Client: The target is a tetratricopeptide repeat-containing protein from Actinomycetes: MTNDATYMMDGSTAVARMLHRMGRWDEALALLPTDAVAERAEILVDRHWWRLDGAAAAEEAVSALQPSDPVLAGFLSAQIRYTRLLFSLDPLPEDFQRAREDFTTATADPRLTGWATFWLGVLADNIDKDPDAAKTAYRQALGHAQEHGDALLESYAVRHIGAHLLERDREQGIAQLRRSYHLRASLGARPQTAAAALTLAGELPPGAETDQLREISGLTARELQLTWLLRAL

The starting binder is a nanobody: QVQLQESGGGLVQAGGSLRLSCAASGSRSNWIGMTWYRQAPGKQREWVATMYDDGEKSYASSVEGRFTLSRDNAKNTVYLQMNSLKPEDTAVYYCNLLYLGFGYWGQGTQVTVSS

Predicted complex (target, then binder):
Amino acid sequence: MTNDATYMMDGSTAVARMLHRMGRWDEALALLPTDAVAERAEILVDRHWWRLDGAAAAEEAVSALQPSDPVLAGFLSAQIRYTRLLFSLDPLPEDFQRAREDFTTATADPRLTGWATFWLGVLADNIDKDPDAAKTAYRQALGHAQEHGDALLESYAVRHIGAHLLERDREQGIAQLRRSYHLRASLGARPQTAAAALTLAGELPPGAETDQLREISGLTARELQLTWLLRAL
Amino acid sequence: QVQLQESGGGLVQAGGSLRLSCAASGSRSNWIGMTWYRQAPGKQREWVATMYDDGEKSYASSVEGRFTLSRDNAKNTVYLQMNSLKPEDTAVYYCNLLYLGFGYWGQGTQVTVSS
């Protein structure tokens, strides 16, 4: 469910997970049975994050999950709240407090500890203006990722650690941004790779490398309709 | 390596106006979403208004119709014109620049609205 790659899966479910990783959300949904409630919620919340549309469908999917897995539903609901906060999509007064509460609850669930810790980090960083709490959370999430072999989580953690390093150790900051890009590319995480390419291009001198990174980012963002990435191009 | 500086705060009577400025310096990204937040003493920070890179604007319902965003690209500055100020608008106002999931913060400017 949440990055456990050791499970044996049937061919249809395995293909759906690969399509989801690649940013092919609609095709992944088409392969899932109607009663794959957790998988559908994860895909719809992720699609909403990248495209900034479909909030109602994501919220309905999370509500459908609530009775069977309230901790995962809370975790996904908190991601919807964070999306409203970060992108100014008419955020509700309670969004910050409820997102923080639900991510905190999720840290106690072994399936979610690393990711929930990471999301508390970006909430502290981007919404609460608390970079010290954010850095602590990113280091903890990185440790969880390395302990459990979660390369996607590692790529998120080092992206944000790298961003914080740019001011005082630019060489190491760029090295962490490059690591994030390569981890995402090796995993076939196409939306994340496109975002990392553009992030990296923004920190390197103009030239052939930055031209290629921007081209890769643009091609992928247009193919997958990555709304907030297209706005940055 | 982006630095943000807010200015334009102060003391004003209810019904009055202020114009806040957020000036960006240093390296610039291809996408610059600049957002105003405010924080009253003992309260959580709240979203006020966002200027997107394409010039689109969004406002919290509590300020819509009273606050107006504008932009001077030559000065890398976003402005928040605050009209019809109320005592509940009293807060420290912060600007934030979002670049590909990472936010840069200014130091804040105090706005005090007396009744």
């Amino acid at each position: 469910m949440t990055n456990d790659a050791t499970y044996m899966m049937d061919g249809s479910t395995a293909v759906a997970r690969m399509l989801h990783r690649m940013g092919r959300w609609d095709e992944a949904l088409a392969l899932l049975p109607t009663d794959a409630v957790a998988e559908r919620a994860e895909i719809l919340v992720d699609r909403h994050w990248w495209r900034l549309d479909g909030a109602a469908a994501a919220e309905e999917a999370v509500s459908a999950l609530q009775p069977s897995d309230p901790v995962l539903a809370g975790f996904l609901s908190a991601q919807i709240r964070y999306t409203r906060l970060l992108f100014s999509l008419d955020p509700l007064p309670e969004d910050f407090q409820r997102a923080r509460e639900d991510f905190t609850t999720a840290t106690a669930d072994p399936r979610l500890t690393g990711w929930a810790t990471f999301w508390l980090g970006v909430l502290a960083d981007n919404i609460d203006k608390d970079p010290d709490a954010a850095k602590t959370a990113y280091r903890q999430a990185l440790g969880h990722a390395q302990e459990h072999g979660d390369a996607l989580l590692e790529s998120y953690a080092v992206r944000h650690i790298g961003a914080h390093l740019l001011e005082r150790d630019r060489e190491q900051g760029i090295a962490q941004l490059r690591r994030s890009y390569h981890l995402r590319a090796s995993l076939g995480a196409r939306p994340q790779t496109a975002a990392a390419a553009l992030t990296l291009a923004g920190e390197l001198p103009p030239g052939a490398e930055t031209d290629q990174l921007r081209e890769i980012s643009g091609l992928t963002a247009r193919e997958l309709q990555l709304t907030w990435l297209l706005r940055a191009l | 390596q982006v630095q943000l500086q807010e200015s334009g705060g102060g003391l004003v009577q209810a019904g009055g106006s202020l114009r806040l400025s957020c000036a960006a310096s240093g390296s610039r990204s291809n996408w610059i979403g600049m957002t105003w937040y405010r924080q009253a003493p003992g309260k959580q920070r709240e979203w006020v208004a966002t200027m997107y890179d394409d010039g689109e604007k969004s406002y919290a319902s509590s300020v819509e119709g009273r606050f107006t965003l504008s932009r001077d690209n030559a000065k890398n500055t976003v402005y928040l014109q605050m009209n019809s100020l109320k005592p509940e608008d009293t807060a420290v106002y912060y600007c934030n620049l979002l670049y590909l999931g990472f936010g840069y913060w200014g130091q804040g400017t105090q706005v005090t609205v007396s009744s």

Where do they meet?

Consultant: All structures and binding effects here are computed, not measured. Numbering runs sequentially along each chain, without an antibody scheme.

The binder's CDR3 lies against target helices, reaching Leu86, Phe87, Asn126, Arg159, Ala163, His164, Leu198, Thr199 and Trp228. Binder Trp47, Thr50 and Tyr52 hydrogen-bond to Ser88 in a target loop, while framework residues Arg45, Tyr94 and Trp105 gather around target Lys129.

Client: The first candidate combines R28L and W31V in CDR1 with F102H in CDR3. Arg28 has no lasting contact, Trp31 grazes target Arg231, and Phe102 rests against target Ala163 and His164. Is binding increased, decreased or unchanged?

Consultant: About unchanged in the prediction, so the start remains our baseline, the design to beat. The binder adopts a different pose, with His102 brushing target Arg179 and neither Leu28 nor Val31 steadily engaged. That says little about whether histidine suits the original site.

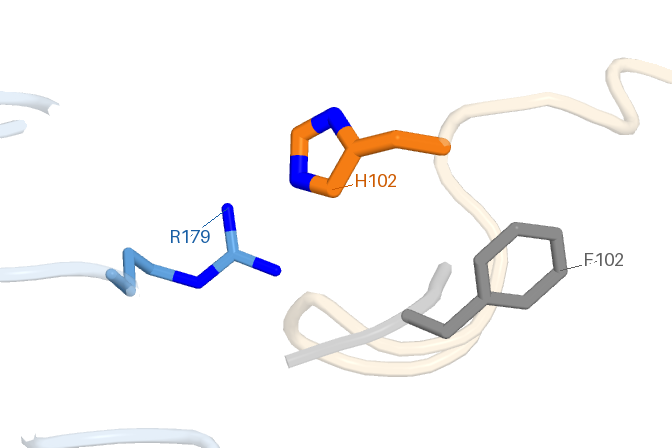
F102H near target Arg179, with the old binder overlaid on the new pose, the old side chain gray, the new orange and the target blue. Each close-up shows one of several predicted models, with close polar atoms joined by dashes; the discussion ignores those that don't recur across predictions.

Client: Take L98I, Y99D and F102L, all in CDR3. Leu98 sits against target Leu86 and Phe87, Tyr99 skims Arg159, Leu198 and Gly202, and Phe102 covers Ala163 and His164. Do these swaps make the binder less effective?

Consultant: Yes, it is predicted to be far less effective. No reliable pose emerges. Losing the aromatic ring at 102 may contribute, but the three effects cannot be separated here.

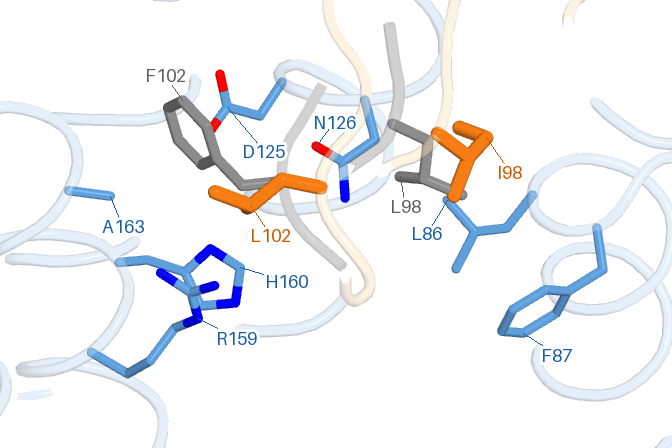
F102L and L98I, with target Leu86, Phe87, Asn126, Arg159 and Ala163.

Client: Gly101 in CDR3 hydrogen-bonds through its backbone to target Asn126. Compared with the baseline, does G101Y improve binding?

Consultant: No, predicted binding declines, and the binder's placement becomes uncertain. Glycine permits backbone shapes that other residues resist, so a bulky tyrosine may strain or crowd the loop.

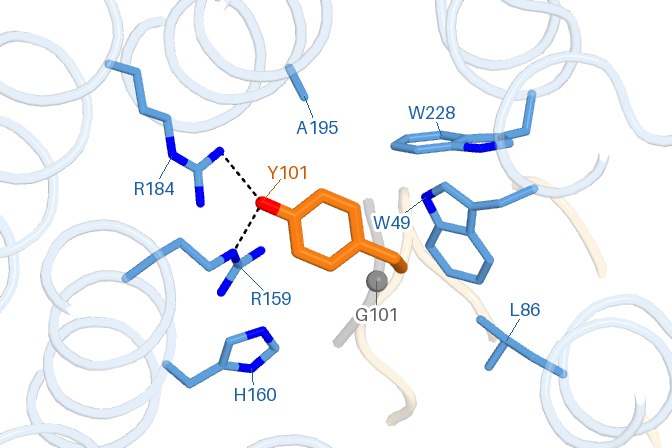
G101Y among target Trp49, Leu86, Arg159, His160 and Trp228.

Client: Ile32 in CDR1 has no consistent contact with the target. Does I32V compromise binding?

Consultant: No, in the model it roughly matches the baseline, and it is not kept. Val32 meets target Phe87, while binder Tyr52 settles against target Ser88 but loses its hydrogen bond to the Phe87 backbone. These changes may cancel out.

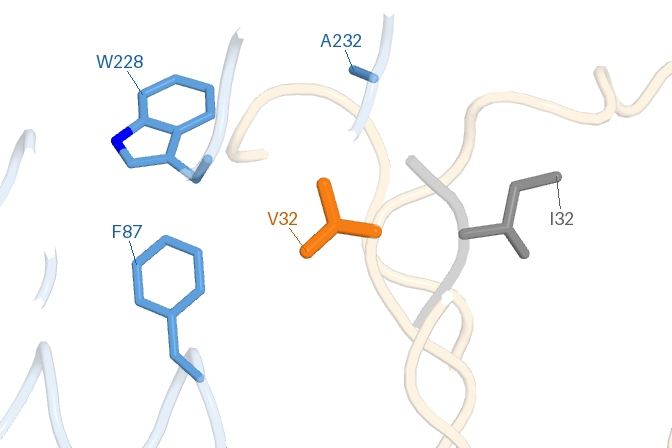
I32V with target Phe87, Trp228 and Ala232, the old binder overlaid on the new pose.

Client: Y99F removes the hydroxyl from Tyr99, which only skims target Arg159, Leu198 and Gly202. How would you classify its effect on binding?

Consultant: As a predicted decrease. Phe99 makes glancing contact with target Arg159 and Glu203. Neither ring is much engaged, so the contacts do not explain the loss.

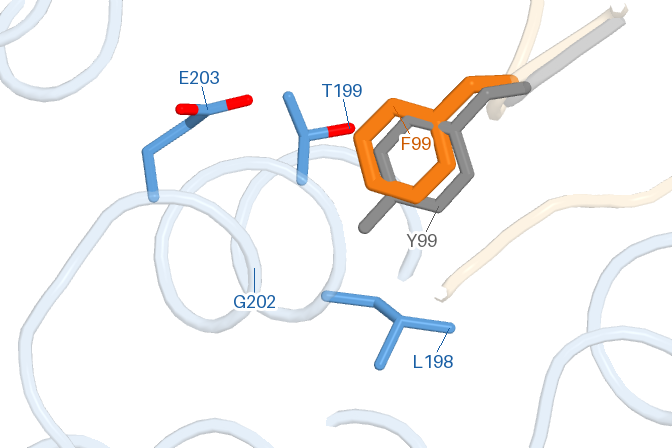
Y99F beside target Leu198, Thr199, Gly202 and Glu203.

Client: Consider N30V in CDR1 with Y99W and G101Q. Asn30 leans on target Ala232, Tyr99 has those light contacts, and Gly101 bonds to target Asn126. Is this candidate less effective?

Consultant: Yes, it is expected to bind less well. Val30 still meets target Ala232, Trp99 grazes Thr199, and Gln101 keeps the Asn126 bond while reaching Trp49 and Trp228. New contacts appear elsewhere too, but binder Leu100 loses its bond to target Arg159, Tyr52 its bond to target Phe87, and Arg45 its packing against target Lys129. Accommodating the larger side chains may disturb the interface, though no single swap can be blamed.

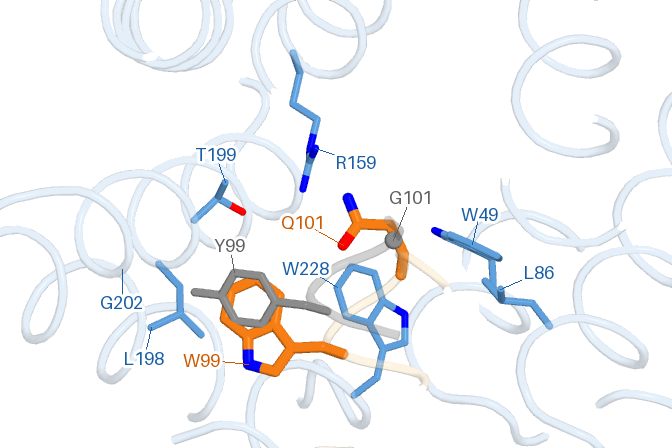
G101Q and Y99W with target Trp49, Arg159, Thr199 and Trp228.

Client: F102W enlarges the ring lying against target Ala163 and His164. Does that version bind better than the baseline?

Consultant: No, predicted binding falls sharply, with no dependable pose. Tryptophan is still aromatic, so its size or shape is probably the problem against this helix.

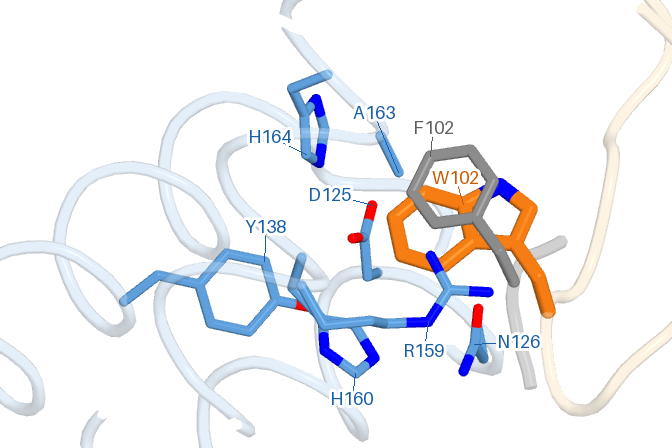
F102W with target Asn126, Arg159, His160, Ala163 and His164.

Client: What about Y99N, F102L and G103Q in CDR3? Tyr99 is lightly engaged, Phe102 covers target Ala163 and His164, and the Gly103 backbone bonds to target Asn126. Do they compromise binding?

Consultant: Yes, severely, according to the prediction. The binder cannot be placed with confidence. Both candidates containing F102L fare badly, which casts suspicion on it, but replacing Gly103 or Tyr99 could also be responsible.

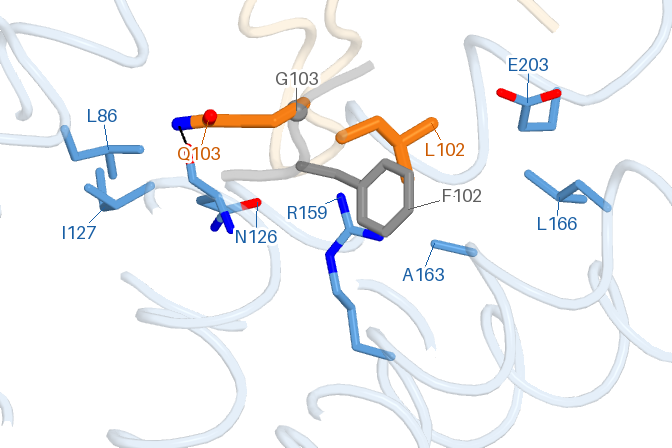
F102L and G103Q with target Asn126, Ile127, Arg159 and Ala163.

Client: Now L98I alone, where leucine nestles against target Leu86 and Phe87. Does binding rise, fall or hold?

Consultant: Computed binding roughly holds, and the baseline stays. Ile98 contacts target Leu86 and Asn126, so this spot seems to accept either hydrophobic isomer. That points toward Y99D or F102L in the earlier triple swap.

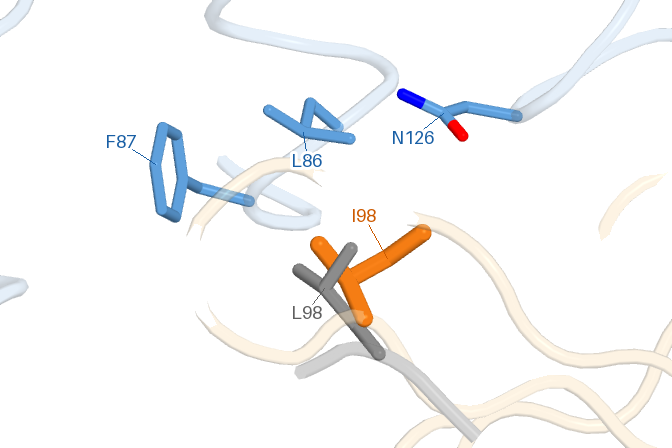
L98I beside target Leu86, Phe87 and Asn126.

Client: Asn96, at the base of CDR3, makes only faint contact with target Asn126. Does N96L render the binder less effective?

Consultant: Yes, much less effective in the model, and no convincing pose remains. So faint a contact hardly explains that. Perhaps the small polar side chain supports the loop's shape in a way leucine cannot.

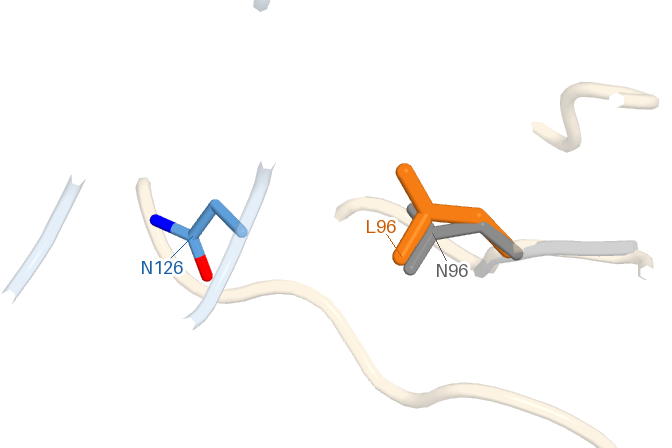
N96L next to target Asn126.

Client: Leu100 in CDR3 lies against target Leu198, Thr199 and Trp228, and its backbone bonds to Arg159. Does L100T improve on the baseline?

Consultant: Yes, predicted binding improves, and this becomes the baseline. Thr100 retains the backbone bond and the Leu198 contact, and adds hydrogen bonds to target Arg159 and Thr199. Threonine probably suits this mixed surface because its hydroxyl serves the polar neighbours while its methyl group can still pack.

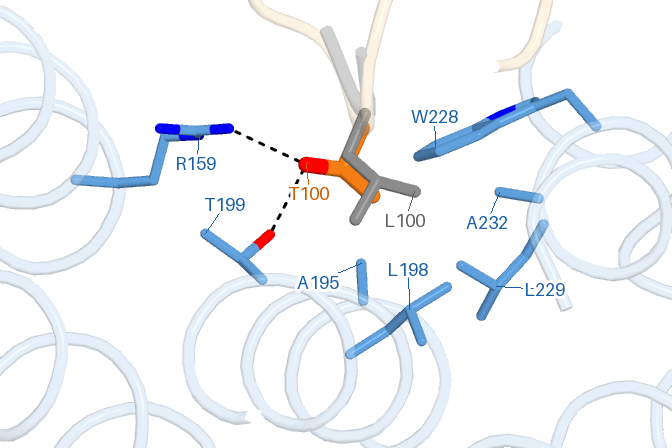
L100T with target Arg159, Leu198, Thr199 and Trp228.

Client: Ser58 in CDR2 just reaches target Ser88. Does S58R compromise binding relative to that baseline?

Consultant: No, it is a predicted improvement and is carried forward with L100T. Arg58 only brushes target Ser88, Leu89 and Asp90, but its positive charge may complement that aspartate. The benefit could also be indirect: binder Glu56 gains a salt bridge to target Arg231, and Thr100 now meets target Trp228, although Tyr99 loses a bond to the target's Leu198 backbone.

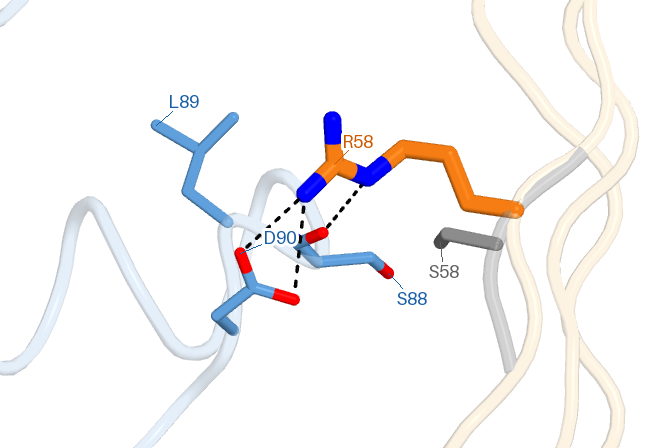
S58R alongside target Ser88, Leu89 and Asp90.

Client: Take N30L, G101K and G103T together. Asn30 now rests on target Leu198, and both glycine backbones bond to target Asn126. Is binding increased, decreased or unchanged?

Consultant: Greatly decreased, the prediction says, with no trustworthy pose. The swaps are not separated, but every candidate replacing either glycine loses ground, suggesting that the loop needs their compactness or flexibility beside Asn126.

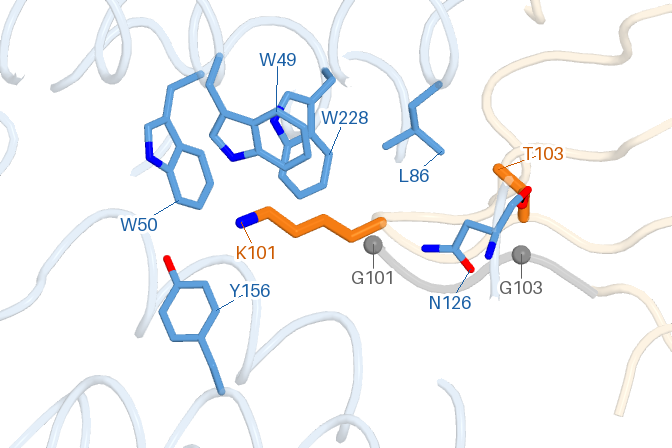
G101K and G103T with target Trp49, Leu86, Asn126 and Trp228.

Client: Another candidate combines I32V, D53S in CDR2, and Y99V. In this baseline, Ile32 contacts target Phe87 and Trp228, Asp53 grazes target Arg231, and Tyr99 bonds to the target's Thr199 backbone. Is the binder less effective?

Consultant: No, it is predicted to be more effective, and all three join the baseline. Val32 keeps both contacts, Ser53 hydrogen-bonds to the target's Arg231 backbone, and Val99 skims target Arg159. Binder Asp54 gains a salt bridge to Arg231, and Asn30 a bond to the target's Leu198 backbone. Better polar pairing around Arg231 is a plausible reason, but the credit belongs to the group.

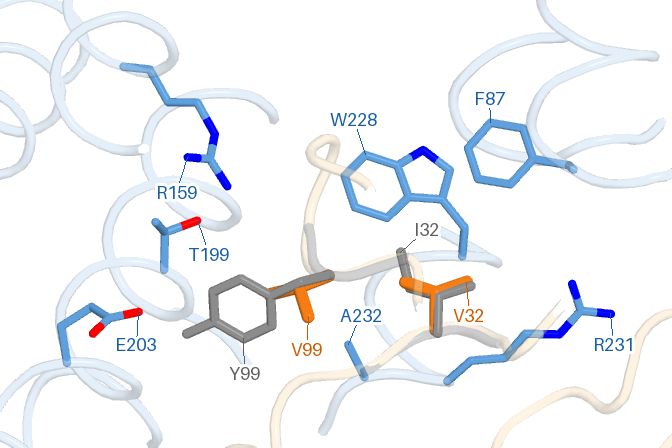
I32V and Y99V with target Phe87, Arg159, Thr199, Trp228 and Arg231.

Client: Trp31 in CDR1 lightly touches target Arg231 and Ala232. Does the W31V version bind better than the baseline?

Consultant: No, modelled binding is on a par, so Trp31 stays. Val31 makes the same light contacts. The backbone-directed bonds from binder Asn30 and Ser53 disappear, as does Arg28's packing against target Gly202, suggesting that neither these contacts nor the large ring is essential.

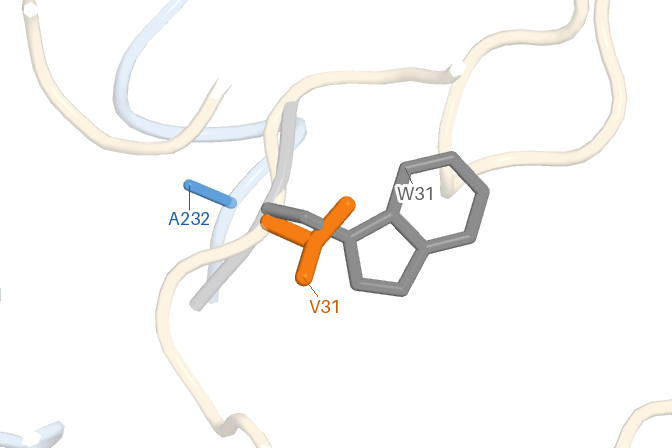
W31V near target Ala232.

Client: F102N puts a small amide in place of the ring against target Ala163 and His164. Does it compromise binding?

Consultant: Yes, expected binding is weaker, and Phe102 stays. Asn102 hydrogen-bonds to target Arg159, but the ring's packing is gone and binder Thr100 loses its side-chain bond to that arginine. The new bond probably just displaces an existing one.

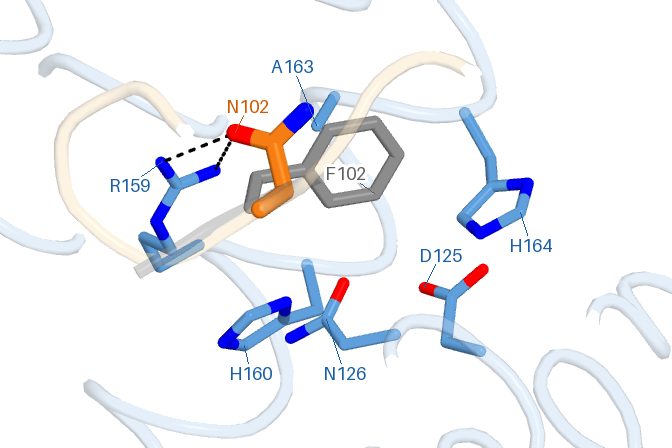
F102N with target Arg159, His160, Ala163 and His164.

Client: Which design comes out best overall?

Consultant: The one carrying I32V, D53S, S58R, Y99V and L100T. It is predicted to bind far better than the start, with a confidently modelled interface in which Arg58 forms a salt bridge to target Asp90.

Its sequence is: QVQLQESGGGLVQAGGSLRLSCAASGSRSNWVGMTWYRQAPGKQREWVATMYSDGEKRYASSVEGRFTLSRDNAKNTVYLQMNSLKPEDTAVYYCNLLVTGFGYWGQGTQVTVSS

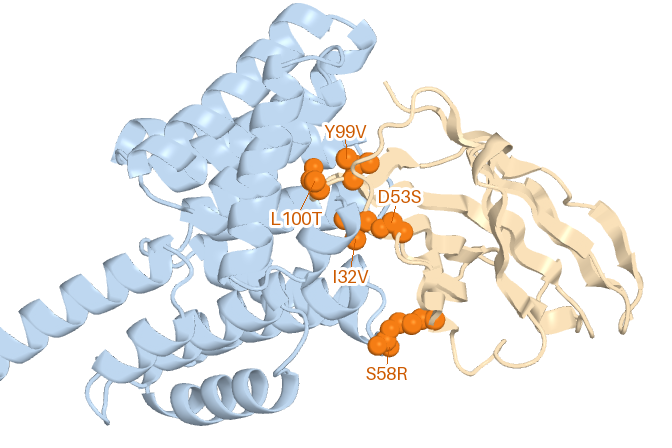
The whole final complex, with the target pale blue, the binder pale orange and side chains that differ from the start as orange spheres.

Client: So what does this target want from a binder?

Consultant: The predictions favor a closely fitted CDR3: leucine or isoleucine at 98 against target Leu86, threonine at 100 bonding to target Arg159 and Thr199, and phenylalanine at 102 against target Ala163 and His164. Glycines at 101 and 103 present their backbones to target Asn126.

Around that core, they favor a positive side chain at 58 near target Asp90, acidic residues at 54 and 56 facing target Arg231, and a modest hydrophobic residue at 32 by target Phe87. Binder Trp47, Thr50 and Tyr52 hold the target's Phe87 and Ser88 region, while Arg45, Tyr94 and Trp105 surround its Lys129, though no swap tests those six.

The predictions argue against bulky replacements for the two glycines, tryptophan or asparagine at 102, and leucine at 96. Even lightly engaged positions deserve care: at 99, phenylalanine lowers predicted binding, while valine is accepted as part of a combination.